Mutating a minibinder against a cyclic nucleotide-binding domain-containing protein from Verrucomicrobiota

Target sequence: MPDPKVVLVRHPFFAGIDPSISETLAECAHEVSFPAGRFLAREGEPASGFLLLECGTVALELHRPGRMPIVLETLHEGELVGTSWVIPPYRWSCDVRALDPVRAIVVDARCLRGKSESDPKLGYELLKRFLPLFVQRLEAVRLQLLDVYGETPT

Starting binder, 78 residues: MNKYKEKILEKIEEVEEAVPEVKLEPNLETYLKAFKALSKLQIASNEYKEAIKKKPYKSFKEFLKDKKVADKVKKIFI

This is the structural model for those sequences.
Amino acid sequence: MPDPKVVLVRHPFFAGIDPSISETLAECAHEVSFPAGRFLAREGEPASGFLLLECGTVALELHRPGRMPIVLETLHEGELVGTSWVIPPYRWSCDVRALDPVRAIVVDARCLRGKSESDPKLGYELLKRFLPLFVQRLEAVRLQLLDVYGETPT
Amino acid sequence: MNKYKEKILEKIEEVEEAVPEVKLEPNLETYLKAFKALSKLQIASNEYKEAIKKKPYKSFKEFLKDKKVADKVKKIFI
């Protein structure tokens, strides 16, 4: 069994994190594995946390009955999966499916919320790390919306 | 459907207004304000998605046009 503390400390998303905070994060973490084709999460389900990919590739998908799913993005080793747990209503915004065998560390959101109540530094560190992900995505979406609307209005 | 798209753009601007405040004074209060704005945007995105489901579309092309916008906004929260 890999040591979640070692994985978290070495993961780029948490570079430079205070060791006491990384130890607390590790208390909420455990390794999971998924065979190819398995869903890690389904759209609309409670977002129980986030995953740090150690091995394998996942697809973020929109399901279509009777048709191939629409792939929104693929994520690979070293990337973080799942930002929905941070923002109400805390539900997955899409399906997450393993494209090949996946090994990851899951960090449980309910555990993190409990820990953050007793240690505000943990909550603040998490917000600091997650905000840039949303801002980057928002900028990309804004450019795409301008393209769709054709500079829809001033 | 345009009212839903306009609300999404309004909430995007709200997020974009909150981010400079975080940069100027990075603290828990400014971060929470930014995440509150993000929550409002996610709600607007979900409302648009629900409206698309309920609209009696007359053409598949019109449906795909609206769905493309909804899918793009959704990528912010994946």

All structures and binding outcomes here were predicted computationally, and none was measured in an experiment.

With L38V, N46F and K49N in the binder, predicted binding suffered badly. The complex had no reliable arrangement, so only the original contacts could be read. In the binder's second helix, Leu38 had rested against target Ile87 and Phe134, Lys49 had formed a salt bridge with target Glu43, and Asn46 had no stable partner. A shorter hydrophobic side chain and a lost charge were both plausible costs. The starting design remained the current lead.

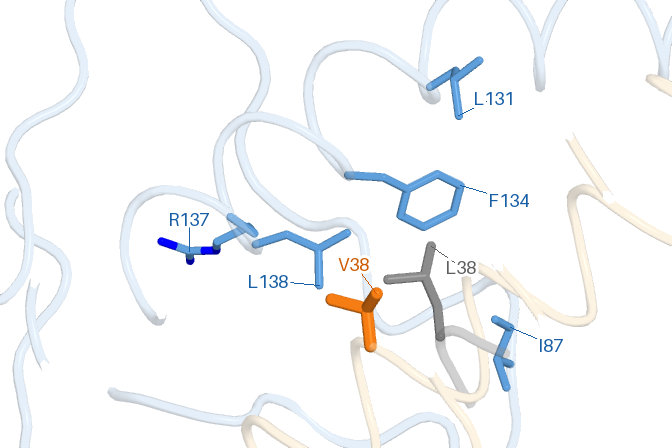
L38V beside target Ile87 and Phe134, with the old side chain gray, the new one orange and target residues blue. Here and below, any dashes link polar atoms that lie close in one sampled model; the text goes by what most predictions agree on, which may be fewer bonds.

Predicted affinity following F35L and V69L turned out far lower, again without a credible binding mode. Binder Phe35, in the second helix, had filled a hydrophobic patch of target Val86, Ile87, Leu127, Phe130, Leu131 and Phe134, which leucine probably could not span. In the third helix, leucine added bulk where Val69 had met target Leu145.

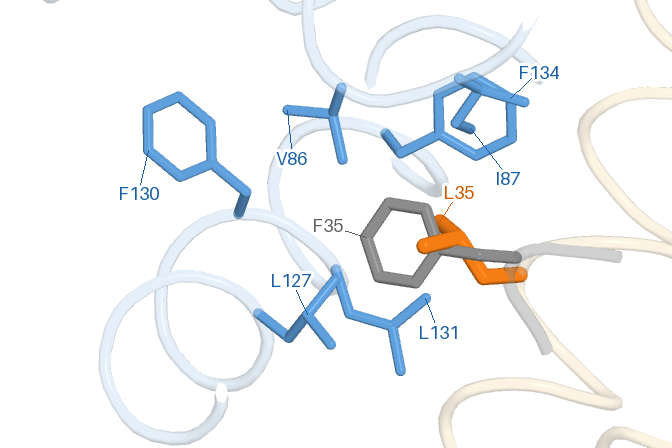
F35L among target Val86, Ile87, Leu127, Phe130, Leu131 and Phe134.

Adding L9A, L38Q and I78N was expected to make binding much weaker, and the binder could not be placed with confidence. Its first-helix Leu9 had only grazed target Leu145 and Tyr149, but Leu38 had lain against target Ile87 and Phe134, and the terminal Ile78 against target Leu60 and Cys94. Polar amides would be poor partners for those nonpolar surfaces.

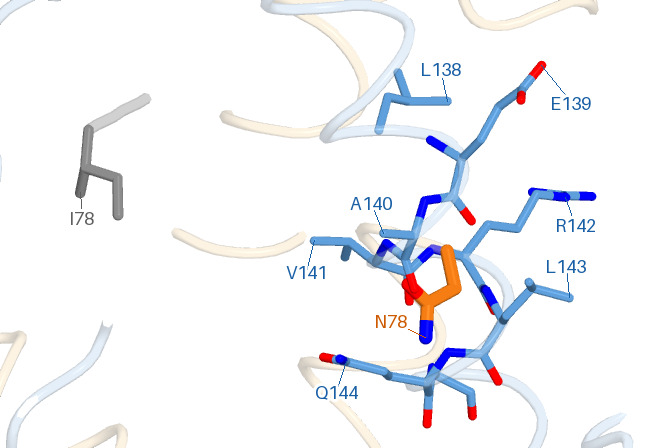
I78N, laid onto the earlier design's pose, with target Leu138 through Leu145.

The next candidate carried I12K and S39T, and its modelled hold on the target was far looser, with no dependable pose. Binder Ile12, in the first helix, had leaned on target Leu138 and Arg142, so lysine would bring a positive charge beside a leucine and an arginine. Threonine added a methyl group where binder Ser39 had touched target Pro88. Repulsion or crowding could have contributed.

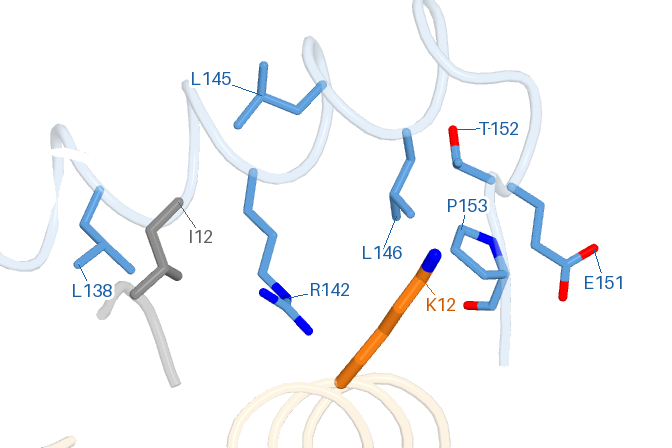
I12K, laid onto the earlier design's pose, with target residues including Leu138 and Arg142.

For the binder carrying K5D and P26F, predicted association was strongly disfavored relative to the current lead, and its placement was uncertain. Binder Lys5 had lain against target Tyr149, a ring that the short, acidic aspartate might not reach. Pro26, in the loop after the first helix, had hydrogen-bonded through its backbone to target Tyr124, and losing proline's rigidity may have disturbed that geometry.

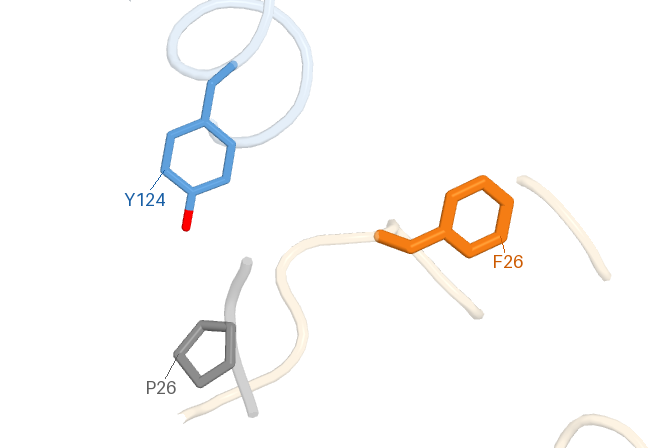
P26F, laid onto the earlier design's pose, with target Tyr124.

With Y31N and L32I, computed binding suffered heavily and no convincing complex emerged. Binder Tyr31, in the second helix, had spread its ring across target Tyr124, Leu127, Lys128 and Leu131, a surface that asparagine would cover poorly. Next door, isoleucine brought a branch close to the backbone where Leu32 had met target Leu127.

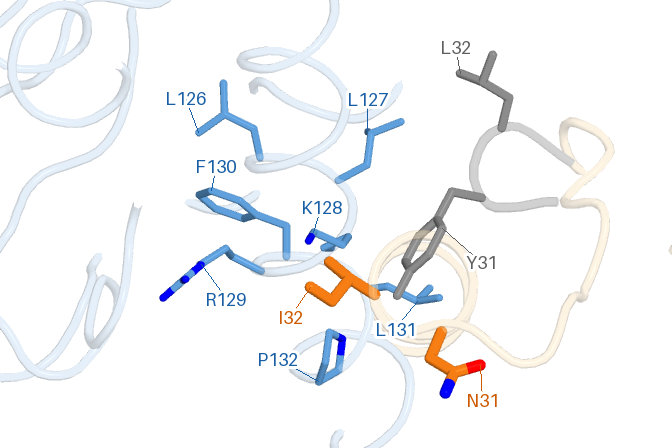
Y31N and L32I, laid onto the earlier design's pose, with target Leu126 through Pro132.

Modelled affinity following E13L, Y31L and I78D came out far lower, with the binder's position unresolved. Its Glu13 had only brushed target Arg142. Leucine at position 31 kept hydrophobic character but gave up the flat ring, while aspartate put a charge where Ile78 had met target Leu60 and Cys94. Either of the latter two seemed a likelier cause than the peripheral mutation.

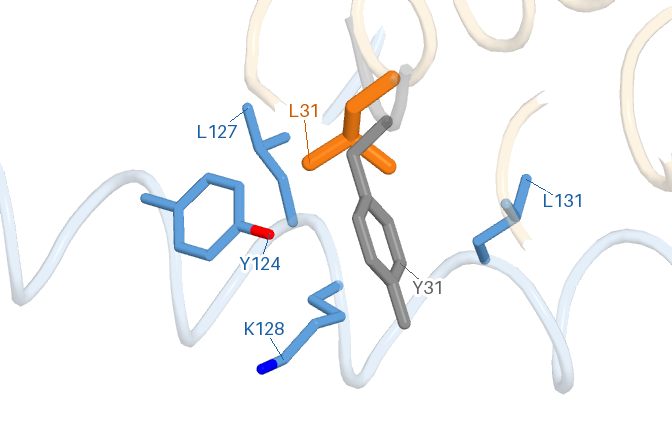
Y31L beside target Tyr124, Leu127, Lys128 and Leu131.

Introducing L28F, S39V and V73A was predicted to weaken binding greatly, and it left no trustworthy pose. Binder Leu28 had rested on target Tyr124, and Val73 on target Leu145; the first grew and the second shrank. Valine, like threonine before it, placed a branched side chain at position 39 beside target Pro88. Space there may have been limited, though neither substitution was tested alone.

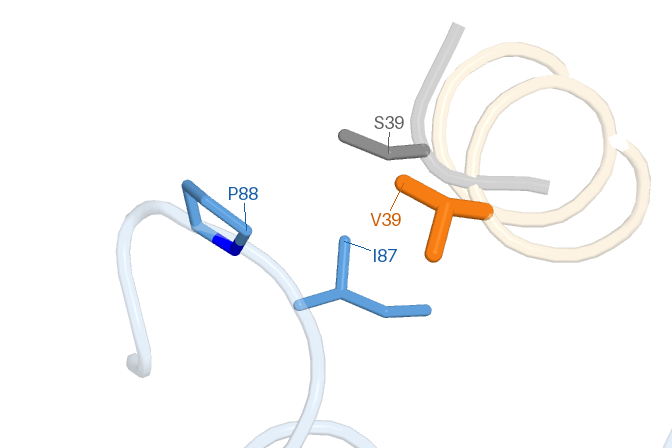
S39V beside target Ile87 and Pro88.

The mutations L41Q and Q42Y, both in the second helix, left the computed grip far looser and the docking uncertain. Binder Leu41 had made only glancing contact with target Leu138, whereas Gln42 had hydrogen-bonded to the backbone of target Pro88. A rigid tyrosine might have fitted poorly there, or the polar replacement for Leu41 might have unsettled the binder's own fold.

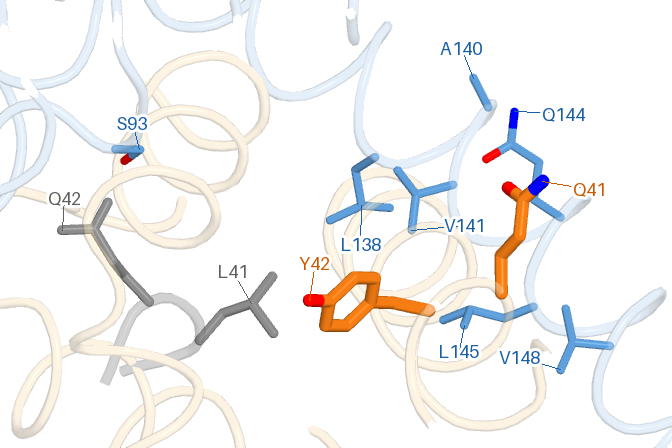
Q42Y and L41Q, laid onto the earlier design's pose, with target residues including Ser93, Leu138 and Val141.

For the candidate with Y31H and Q42L, modelled association was much less favorable than for the current lead. The binder adopted a different pose. Its His31 still met target Tyr124, Leu127, Lys128 and Leu131, but Leu42, unable to make glutamine's side-chain hydrogen bond to target Pro88, lay against target Phe134 and Leu138. The new hydrophobic contacts evidently did not compensate for the rearrangement.

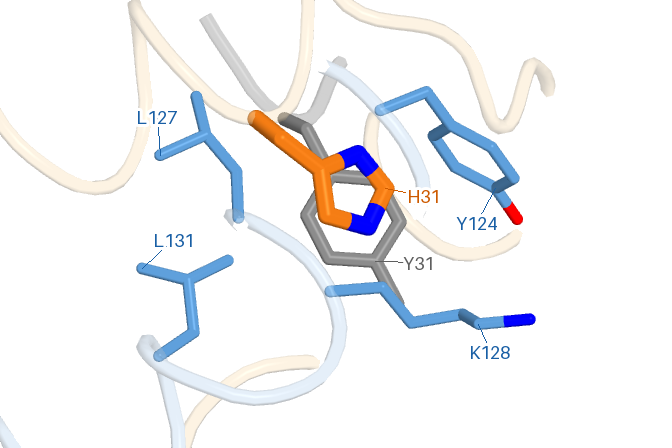
Y31H beside target Tyr124, Leu127, Lys128 and Leu131.

With F35Y, L38M and F77Y, predicted binding suffered severely, and no pose could be relied on. The binder's Phe35, Leu38 and Phe77 had all converged on target Ile87 and Phe134, with Phe77 also hydrogen-bonding through its backbone to target Ser84 and Ser93. Though conservative on paper, the mutations brought hydroxyl groups and a more flexible chain into a hydrophobic cluster that probably had little room for them.

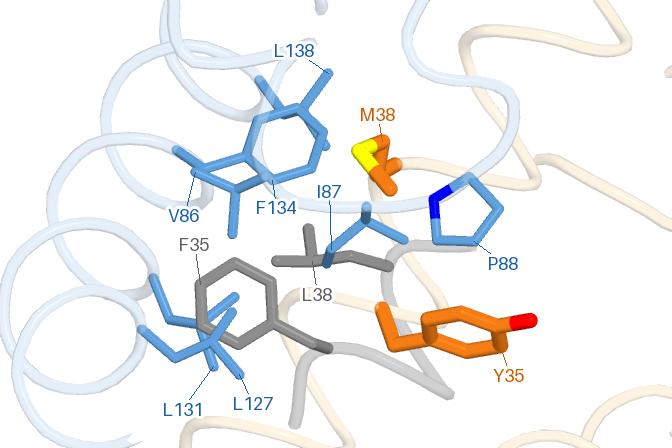
F35Y and L38M with target residues including Val86, Ile87, Leu131 and Phe134.

Computed affinity following K5M and P26G turned out far lower, without a well-defined complex. Methionine kept a long chain where binder Lys5 had met target Tyr149, but lacked the positive charge. Glycine would loosen the loop whose backbone had bonded to target Tyr124. As in the earlier pairing at these positions, the loss of charge could not be separated from the loss of proline.

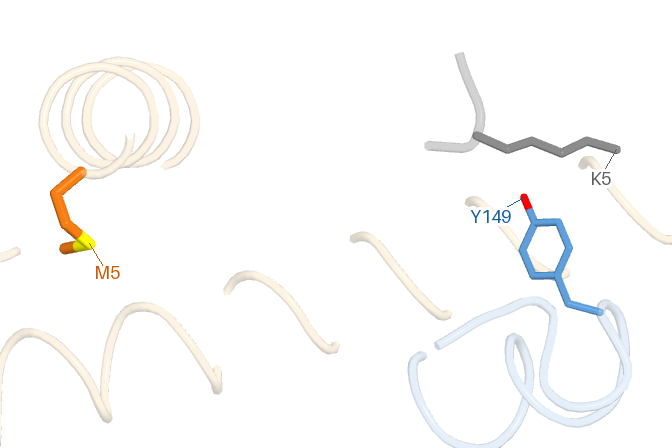
K5M, laid onto the earlier design's pose, with target Tyr149.

Adding K5R and E62D was predicted to make binding tighter. Binder Arg5 lay against target Tyr149 as lysine had, and its flat, charged guanidinium group may have suited the ring better. Position 62, in the binder's third helix, had no lasting target contact before or after. Elsewhere, binder Gln42 gained a hydrogen bond to target Ser93 and Lys65 reached target Val148, while Glu16 drew away from target Leu138. Neither mutation could be credited alone, and both were carried forward in the new current lead.

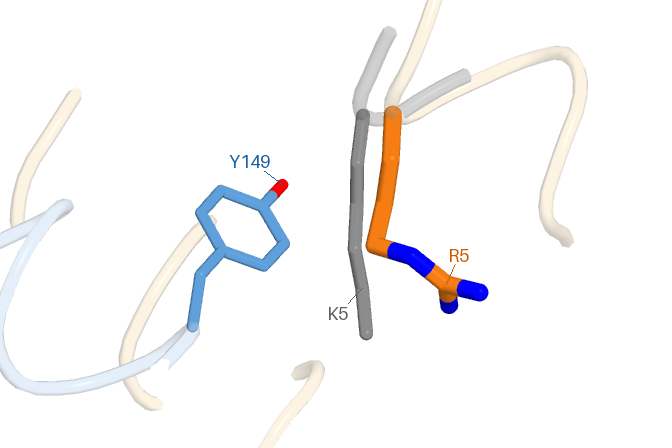
K5R beside target Tyr149.

With Y31H and F63Y added to that design, the predicted hold was neither appreciably tighter nor looser. Binder His31 preserved tyrosine's contacts with target Tyr124, Leu127, Lys128 and Leu131, position 63 stayed off the interface, and binder Lys72 gained a hydrogen bond to target Gln144. Histidine's tolerance here cast suspicion on Q42L in the earlier pairing, although the backgrounds differed. The current lead was kept.

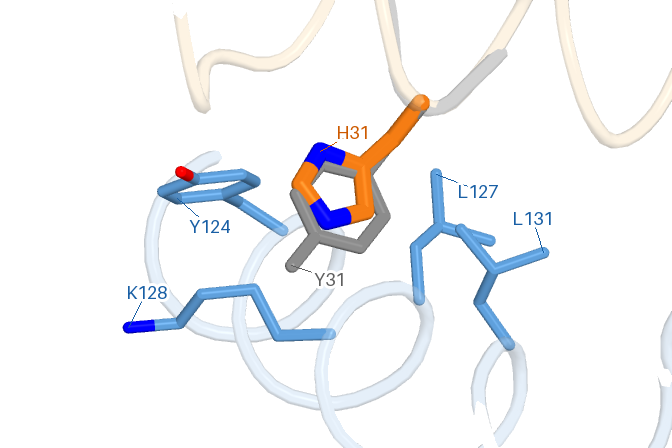
Y31H with target Tyr124, Leu127, Lys128 and Leu131.

For the binder carrying E16I, Y31F and D71E, computed association was heavily disfavored relative to the current lead, with no secure placement. Isoleucine could not make binder Glu16's salt bridge to target Arg142. Phenylalanine kept the ring at position 31 but lost its polar group, and glutamate lengthened the side chain where binder Asp71 had touched target Leu62. The salt bridge was a reasonable suspect, though not an isolated one.

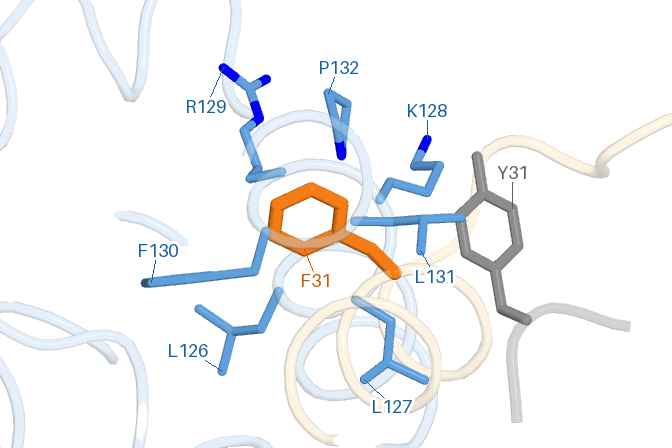
Y31F, laid onto the earlier design's pose, with target Leu126 through Pro132.

With V22W, K65P and K74S, modelled binding suffered greatly. Binder Trp22 kept valine's contact with target Leu131 and added Pro132, but Pro65, a poor helix former, lost lysine's contacts with target Val148 and Tyr149. Binder Lys74 had paired with target Glu43, lain against Leu62 and Ser93, and hydrogen-bonded to the Ser93 backbone; serine merely skimmed target Leu72. Binder Lys53 picked up a salt bridge to target Glu43, but other contacts slipped, including that of binder Phe35 with target Phe130. The third-helix losses probably outweighed the gains.

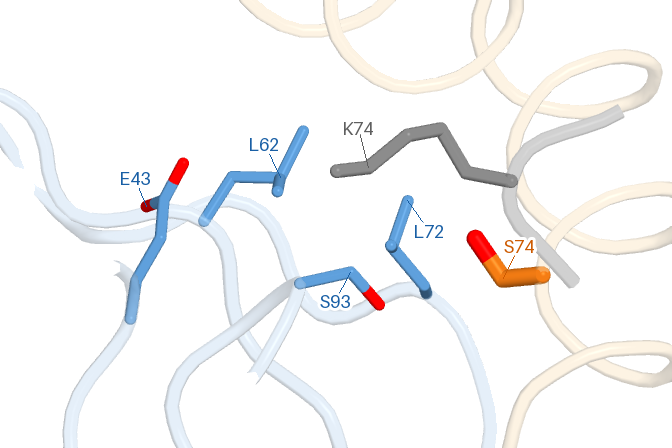
K74S with target Glu43, Leu62, Leu72 and Ser93.

Predicted affinity following L9M, F63Y and K65R turned out higher. Binder Leu9 had been touching target Pro153, whereas the longer, more flexible methionine settled against target Arg142 and Tyr149. Binder Tyr63 made no stable target contact, Arg65 only grazed target Val148 and Pro153, and Gln42 lost its hydrogen bond to target Ser93. Met9 offered the most visible explanation, but the contacts did not establish the cause. All three mutations were kept.

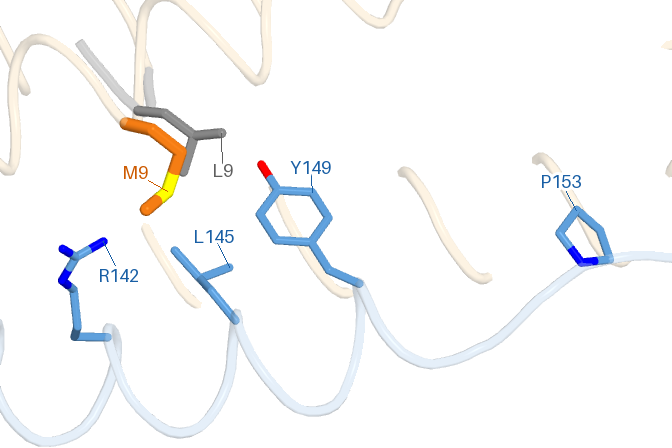
L9M with target Arg142, Leu145, Tyr149 and Pro153.

That candidate was the best overall. It carried K5R, L9M, E62D, F63Y and K65R, had a confidently modelled interface, and was predicted to bind far better than the starting design.

Final binder: MNKYREKIMEKIEEVEEAVPEVKLEPNLETYLKAFKALSKLQIASNEYKEAIKKKPYKSFKDYLRDKKVADKVKKIFI

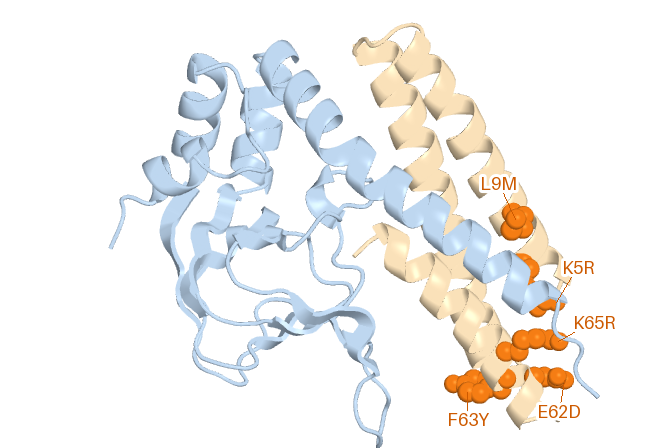
The final complex, with the target pale blue, the binder pale orange and side chains that differ from the start as orange spheres.

The predictions favored a binder that kept its hydrophobic center: Phe35, Leu38 and Phe77 around target Ile87 and Phe134, Ile12 and Ile76 against target Leu138, Val69 and Val73 against target Leu145, and Ile78 against target Leu60 and Cys94. At binder position 31 they favored tyrosine, or possibly histidine, over target Tyr124, Leu127, Lys128 and Leu131. Around this center they favored complementary charges, with binder Glu16 facing target Arg142 and binder Lys49 and Lys74 facing target Glu43, along with Pro26 in the loop, a small serine at 39 and glutamine at 42.

The predicted gains came with modest mutations at the margins, including arginine at binder position 5 and methionine at 9, both beside target Tyr149. The things to avoid appeared to be polar or resized side chains in the hydrophobic center, branching at position 39, broken salt bridges and proline in the third helix. Because every candidate combined mutations, these preferences remained inferences about the individual positions.